Designing a nanobody against a Tdi1 domain protein

The target is a T6SS immunity protein Tdi1 C-terminal domain-containing protein from Actinomycetes, with the sequence: MQLIRQFAPETAAAALEEWLWLPGLDDLAPLAFSAFGDAFLYTAEGVWFLDTIEGTLTREWNNPAELQDALNTIEGEDRFLLGGLVHAASEAGIEPSESEVLSFKVPPILGGQFEADNVAACDFEVALSIAGQLHRQLKDVPPGTTISGFSLDQAE

The starting nanobody, numbered sequentially rather than by an antibody scheme, is: QVQLVESGGGLVQAGGSLRLSCAASGFTFSILILWWYRQAPGKEREWVAAIPSGSPVAWYADSVKGRFTISRDNAKNTVYLQMNSLKPEDTAVYYCNVLMVWKNTQFETYWGQGTQVTVSA

In silico complex, binder last:
């Protein structure tokens, strides 16, 4: 199973639409995605990581050489690519199609575990849209708040 | 098997220009980033420019910003390096390199044979 995924520019833009509430995201170009749909994005001045599990966008690297070096380490593979969980999901028979990514049945921010039995294949655009809507709704909720539900909608 | 062939090097006076080409062939998987590196005698190989497969926005090392331009022609699987305002310190063997997405857990890099650029004072 590939740890790095690529999607057509229009598909990547559609998948990221529900993440545009993050400051600065609309100025970045997609470079690649993890097997879980986390995004690597860039300008001429740097490389950013969109962590769809934590709902954060951070500038992690100054140039593509730093990105390559980081992803070629065990720590970088685990931190940015979830390599161990990708392997566990593959051993459990979870095989996403070319249009799918790995996704959590219960998102970790809602208490879901990082285990293969909490992973499924999901359409790439759907997976990123759901995560973007979820994190948009949670961004101002204090830590420790009990979450009983959320809504999924088209932008209003 | 992947093959990278650089061309366009030569001897040029300071202030002059050269355009390097790298023809790439033999791919069975997607190219993520195309690179130009250089290595001067007695020095470590250093990257000078990089361009992603899907975007015209490129990266440059500080030492070459404003003087060098990387570009690509996807139909020909070719990457170019336009080098302007050349300085004696640009003297090096120039290599192209590709970073490819491999279907297992490893990135693979491939190197060409290099082309010599010599800039005289």
């Amino acid at each position: 199973m590939q740890l790095i995924r690529q999607f057509a520019p229009e598909t990547a833009a559609a998948a990221l639409e529900e993440w545009l509430w993050l400051p600065g995201l609309d100025d970045l170009a997609p470079l690649a995605f993890s097997a879980f749909g986390d995004a690597f994005l860039y300008t001429a001045e740097g490389v950013w990581f969109l962590d769809t599990i934590e709902g954060t966008l951070t500038r992690e690297w100054n140039n593509p050489a730093e990105l390559q070096d980081a992803l070629n380490t065990i720590e970088g593979e685990d931190r940015f690519l979830l390599g161990g969980l990708v392997h566990a999901a593959s051993e459990a028979g979870i095989e996403p199609s070319e249009s799918e990514v790995l996704s959590f049945k219960v998102p970790p921010i809602l208490g879901g575990q990082f285990e293969a039995d909490n992973v499924a294949a999901c359409d790439f655009e759907v997976a990123l849209s759901i995560a973007g809507q979820l994190h948009r709704q949670l961004k101002d909720v204090p830590p420790g708040t009990t979450i009983s539900g959320f809504s999924l909608d088209q932008a209003e | 098997q992947v093959q990278l062939v650089e061309s366009g090097g030569g001897l040029v006076q300071a202030g002059g220009s050269l355009r390097l080409s790298c023809a790439a062939s033999g791919f069975t998987f997607s190219i993520l980033i195309l690179w130009w590196y250089r290595q001067a005698p007695g020095k470590e190989r250093e990257w000078v420019a990089a361009i992603p497969s899907g975007s015209p926005v490129a990266w440059y090392a500080d030492s070459v910003k404003g003087r060098f331009t990387i570009s690509r022609d996807n139909a020909k699987n070719t990457v170019y390096l336009q080098m302007n305002s050349l300085k004696p310190e640009d003297t090096a063997v120039y290599y192209c390199n590709v970073l490819m997405v491999w279907k297992n857990t490893q990135f693979e890099t491939y190197w060409g044979q290099g082309t010599q650029v010599t800039v005289s004072a």

All structures and effects described here are computed predictions of the binding interface, not measurements.

The first variant carries Leu32→Lys in the binder's CDR1, where the leucine rests against target Leu31. With this edit, the binder is predicted to interact far more weakly than the starting design, which is kept. No reliable binding arrangement emerges. A likely reason is that a charged side chain is costly to bury beside a hydrophobic one.

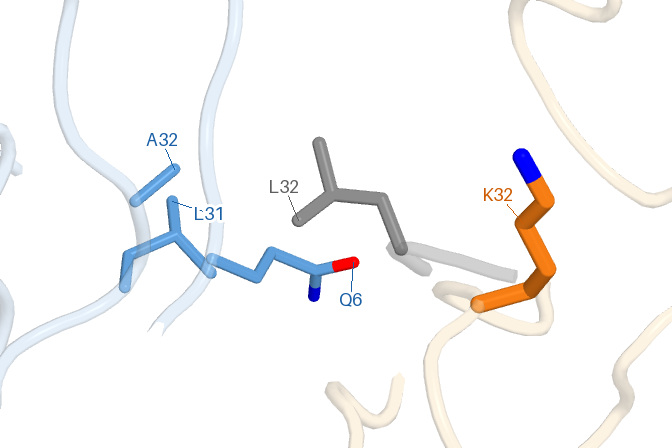
Leu32→Lys, overlaid on the earlier design's pose near target Gln6, Leu31 and Ala32, with the old side chain gray, the new one orange and target residues blue. Dashes in these pictures mark polar contacts in a single prediction; the text goes by what most predictions agree on, which may be fewer bonds.

Met100→Trp changes a CDR3 residue that has no consistent contact with the target. The edit seems to help predicted binding, and the variant becomes the best design so far. The tryptophan makes no consistent contact in this model either, so the contacts do not explain the gain.

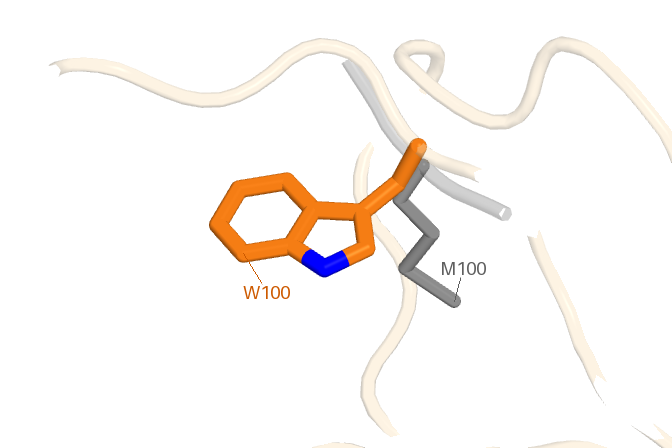
Met100→Trp, with no target residue near enough to draw.

Phe29→Thr replaces a CDR1 residue that also lacks a lasting contact. Set against the best design so far, this variant is a weaker binder in the prediction, and Phe29 stays. Threonine does not engage the target either. The phenylalanine may support the loop's shape, although the contacts cannot show this.

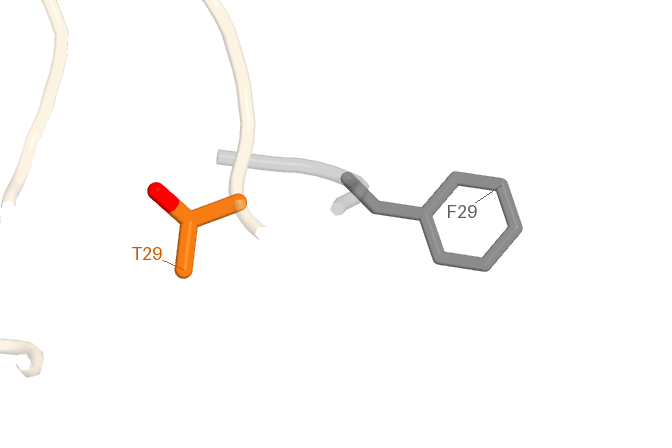
Phe29→Thr, with no target residue within drawing range.

In CDR2, Ser53→Leu enlarges a residue that only grazes target Gln6. The resulting binder is expected to interact much more weakly than the best design so far, and the edit is dropped. The complex can no longer be placed with confidence. Leucine may be too bulky or too nonpolar for this spot beside a glutamine.

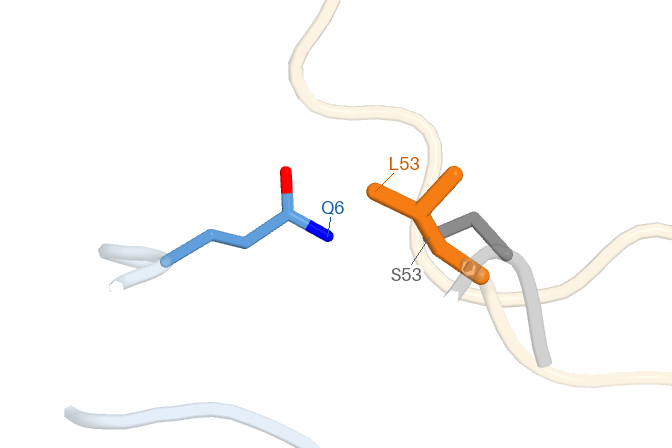
Ser53→Leu beside target Gln6.

Ala50→Ser adds a hydroxyl to a CDR2 residue in light contact with target Pro64. This edit appears to hurt predicted binding severely, so alanine is retained. The variant has no dependable docked position. A proline ring offers the hydroxyl no hydrogen-bond partner, which may be why so small a change matters.

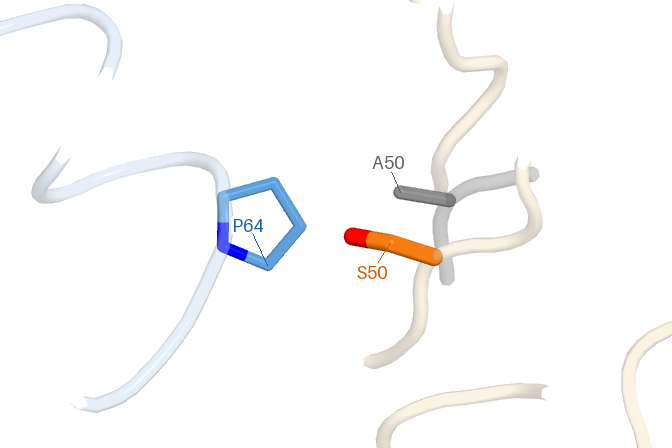
Ala50→Ser beside target Pro64.

The next variant is Pro52→Phe/Val101→Ile/Thr109→Tyr. Binder Pro52, in CDR2, lies against target Leu31 and Tyr42. In CDR3, Val101 meets target Gln2 and Ile4, while Thr109 brushes target Gln68. Compared with the best design so far, the variant is predicted to be a far weaker binder and is discarded. Its placement on the target is uncertain. Every edit adds bulk, so crowding is plausible, but none can be blamed individually.

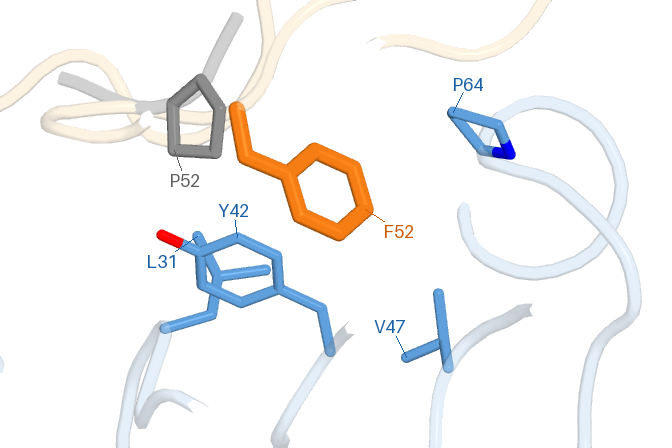
Pro52→Phe among target Leu31, Tyr42, Val47 and Pro64.

Trp35→Val/Trp59→Val/Phe107→Ser replaces three aromatic residues. Binder Trp35, in CDR1, covers target Pro64 and Ala65. Trp59, in CDR2, contacts target Leu31, Tyr42, Ala44, Val47 and Pro64 and hydrogen-bonds to the backbone of target Thr43. Phe107, in CDR3, touches target Ile4, Leu71 and Asn72. With these edits, the modelled interaction is far weaker than that of the best design so far, and none is kept. No convincing complex forms, probably because much packing surface is removed at once, though the separate effects are unknown.

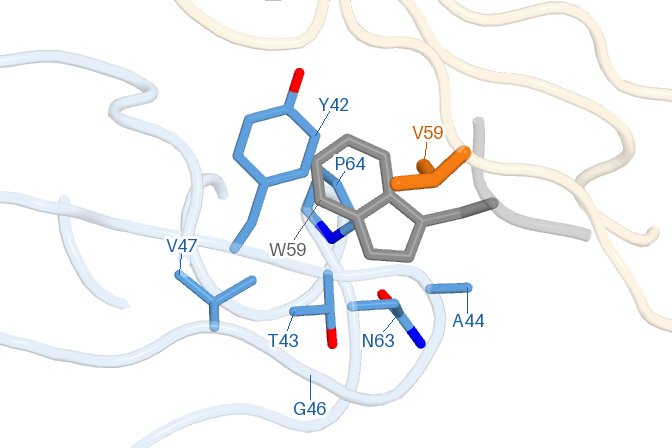
Trp59→Val near target Tyr42, Thr43, Ala44, Val47 and Pro64.

In Leu32→Met/Thr105→Tyr/Phe107→Lys, the outgoing Leu32 contacts target Gln6, Leu31 and Ala32. CDR3 residue Thr105 lies against target Glu77, and Phe107 against target Ile4, Leu71 and Asn72. The combination seems to help predicted binding and becomes the best design so far. Met32 only skims target Gln6, Tyr105 keeps the contact with Glu77, and Lys107 has no persistent partner.

The binder also shifts. Its Ile31 gains a backbone-to-backbone hydrogen bond with target Phe7 and packs against target Ala8 and Pro9. Meanwhile, binder Trp47 leaves target Asn63, Pro52 leaves target Leu31, and Ser55 loses its hydrogen bond to target Tyr42. The gain may come from this new seating, but the variant cannot assign it to one edit.

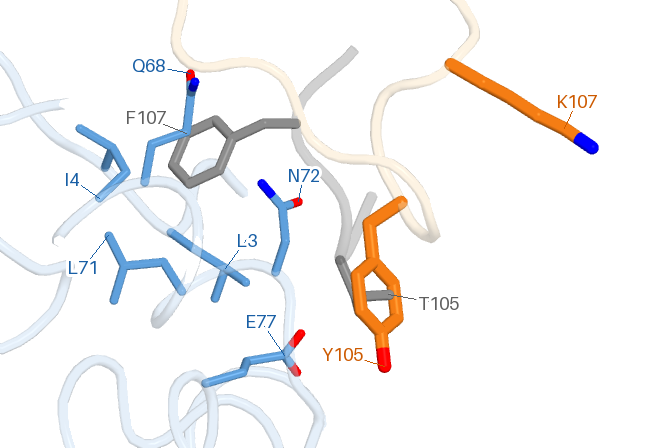
Thr105→Tyr and Phe107→Lys near target Ile4, Leu71, Asn72 and Glu77.

Met32→Ile then alters the residue that skims target Gln6. This variant is predicted to bind about as well as the best design so far, so Met32 remains. Isoleucine packs against target Gln6, Leu31 and Ala32. Binder Trp47 and Ser55 recover their contacts, and Trp59 bonds to the backbone of target Thr43, but binder Ile31 loses its hold on target Phe7, Ala8 and Pro9. The gains and losses apparently cancel. Position 32 seems to accept several nonpolar side chains, whereas lysine fared poorly.

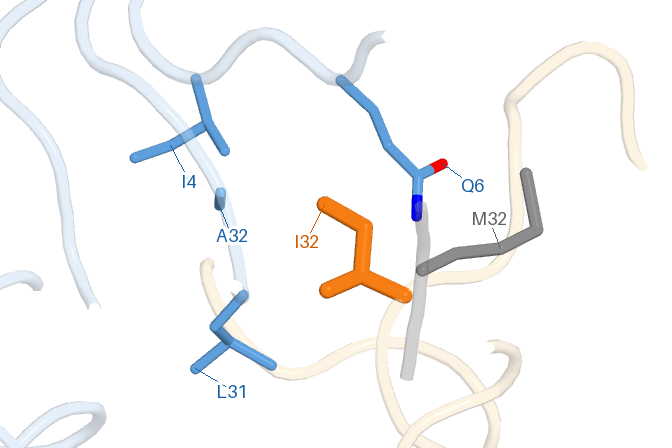
Met32→Ile near target Ile4, Gln6, Leu31 and Ala32.

Lys107→Phe restores the original residue where lysine has no regular contact. Carrying this edit, the binder forms a far weaker computed interaction than the best design so far, and Lys107 stays. Phenylalanine reaches target Ile4, Leu71, Asn72 and Leu81, and the binder moves. Its Leu99 meets target Gln68 and its Trp102 meets target Leu3, but its Ile31 loses the Phe7 hydrogen bond and the packing against target Ala8 and Pro30. The ring probably favors a poorer seating, so added hydrophobic contact need not improve a design.

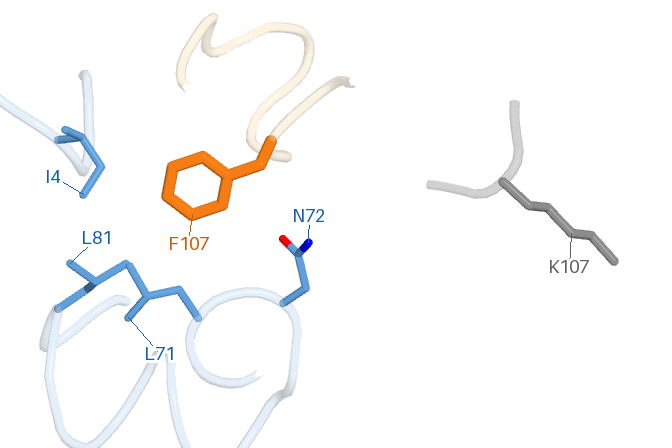
Lys107→Phe near target Ile4, Leu71, Asn72 and Leu81, with the old binder overlaid on the new pose.

Ile31→Val shortens the CDR1 residue that bonds to the backbone of target Phe7 and nestles against target Ala8, Pro9, Pro30 and Leu31. The edit appears to hurt predicted binding greatly and is rejected. Valine merely grazes target Gln6, and the binder is displaced. Although Trp47 and Leu99 gain contacts, binder Trp100 loses those it now has with target Leu67 and Gln68, and Lys103 loses its backbone hydrogen bond to target Asn72. Isoleucine's extra carbon may help anchor the whole arrangement.

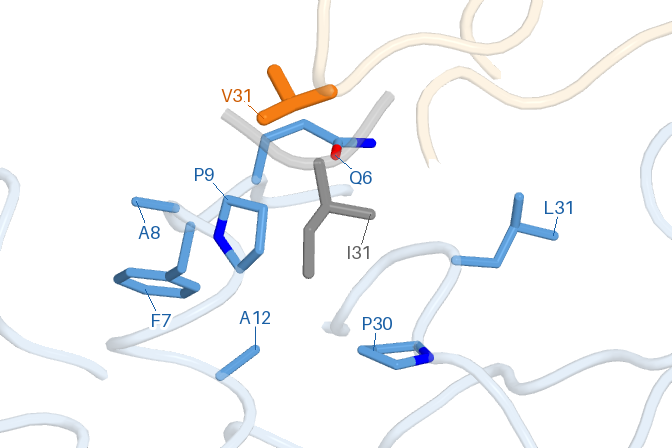
Ile31→Val near target Phe7, Ala8, Pro9, Pro30 and Leu31.

Ile31→Leu keeps the size of the side chain at those same contacts but moves its branch point. Against the best design so far, the variant is a much weaker predicted binder, and Ile31 is retained. Leucine holds only target Ala8, and the pose changes. Despite some gains elsewhere, binder Ile33 parts from target Pro64, Trp100 from target Leu31, and Lys103 from its bond to target Asn72. Together with the valine result, this suggests that the site needs both isoleucine's length and its shape.

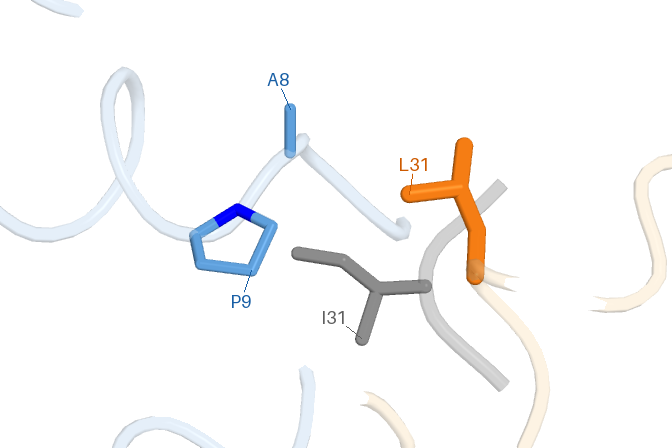
Ile31→Leu near target Ala8 and Pro9, with the old binder overlaid on the new pose.

Leu99→Asn changes a CDR3 residue that has no stable contact in the best design so far. With it, the predicted interaction is far stronger, and this variant takes over as the best design so far. Asparagine lightly touches target Gln6 and Gln68. Binder Trp100 gains contact with target Pro64, while Ile31 gives up target Ala8. An amide may suit the neighboring glutamines and let the tryptophan settle, though these modest changes do not fully explain so large a gain.

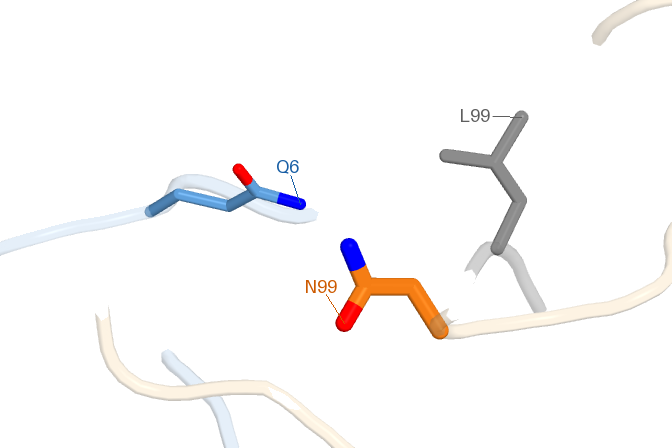
Leu99→Asn beside target Gln6.

Val57→Ser/Trp100→Val/Tyr105→Val spans CDR2 and CDR3. Binder Val57 sits against target Tyr42 and Ala44, and Trp100 contacts target Ile4, Leu31, Ala32, Pro64, Leu67 and Gln68. Tyr105 lies against target Glu77 and hydrogen-bonds to it and to the backbone of target Leu71. These edits seem to hurt predicted binding badly and are not adopted. The model finds no trustworthy pose. The combined loss of packing and hydrogen bonds is the likely cause, with each edit's share unresolved.

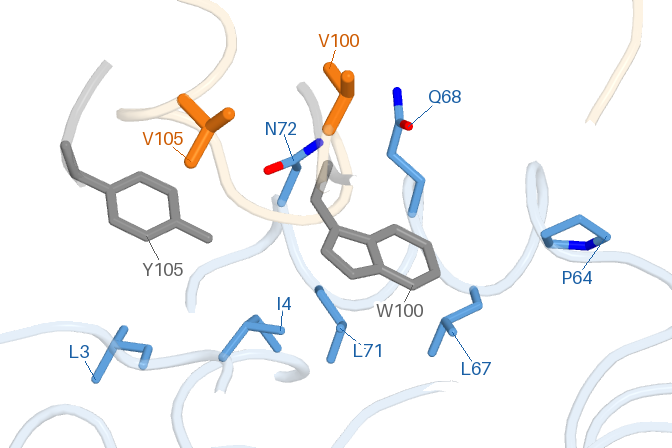
Trp100→Val and Tyr105→Val near target Ile4, Pro64, Leu67, Gln68 and Leu71.

Ile33→Asn/Trp100→Val/Tyr105→Val pairs the same CDR3 edits with a change to CDR1's Ile33, which touches target Leu31 and Pro64. Relative to the best design so far, this variant is expected to be a far weaker binder and is set aside. Asn33 hydrogen-bonds to the backbone of target Leu31, but neither valine holds a contact. The binder shifts, gaining some CDR1 and CDR2 contacts while Val101 and Lys103 lose their backbone bonds to target Gln68 and Asn72. CDR3 appears to lose its grip, although no single edit is isolated.

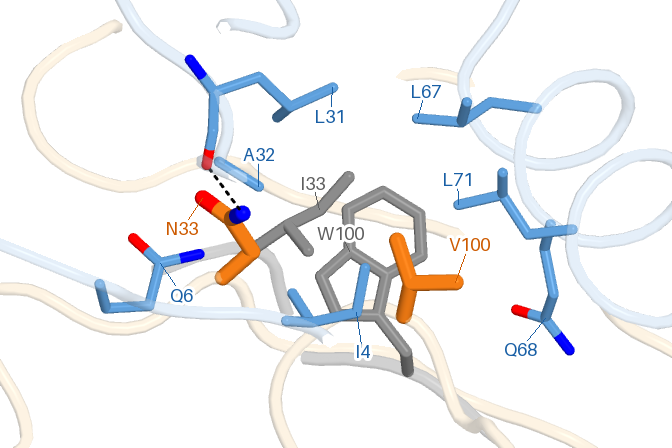
Trp100→Val and Ile33→Asn near target Ile4, Leu31, Ala32, Leu67 and Gln68.

The best design overall carries Leu32→Met/Leu99→Asn/Met100→Trp/Thr105→Tyr/Phe107→Lys. It has a confidently modelled interface and is predicted to bind far better than the start. Its sequence is: QVQLVESGGGLVQAGGSLRLSCAASGFTFSIMILWWYRQAPGKEREWVAAIPSGSPVAWYADSVKGRFTISRDNAKNTVYLQMNSLKPEDTAVYYCNVNWVWKNYQKETYWGQGTQVTVSA

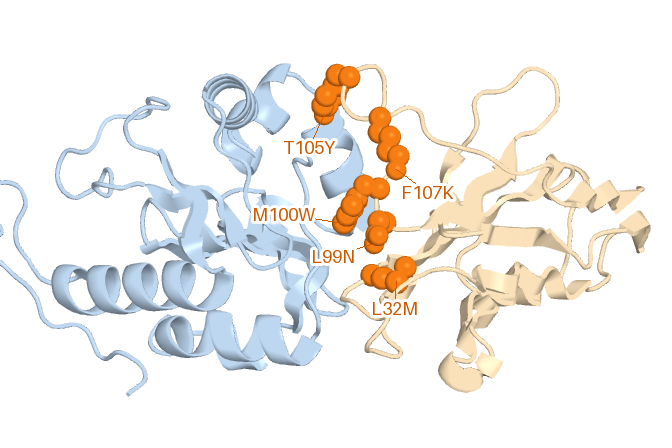
The final complex, with the target pale blue, the binder pale orange and side chains that differ from the start shown as orange spheres.

For this target, the predictions favor isoleucine at binder position 31, bonded to the backbone of target Phe7 and fitted against target Pro9, Pro30 and Leu31. They favor a CDR3 with Trp100 on the largely hydrophobic patch around target Ile4, Leu31 and Leu67, Tyr105 bonded to target Glu77 and Leu71, and backbone bonds to target Gln68 and Asn72. Binder Ile33, Trp35, Trp47, Pro52, Val57 and Trp59 cover the surface around target Tyr42 and Pro64, while Tyr37 bonds to target Gln68. The evidence for these last residues comes from contacts and combined edits only.

The predictions also favor polar asparagine at binder position 99, lysine over phenylalanine at 107, a nonpolar residue at 32, and retaining Phe29, Ala50 and Ser53. They argue against lysine at 32, a hydroxyl at 50, leucine at 53, even conservative substitutes for Ile31, and shrinking several interface aromatics together.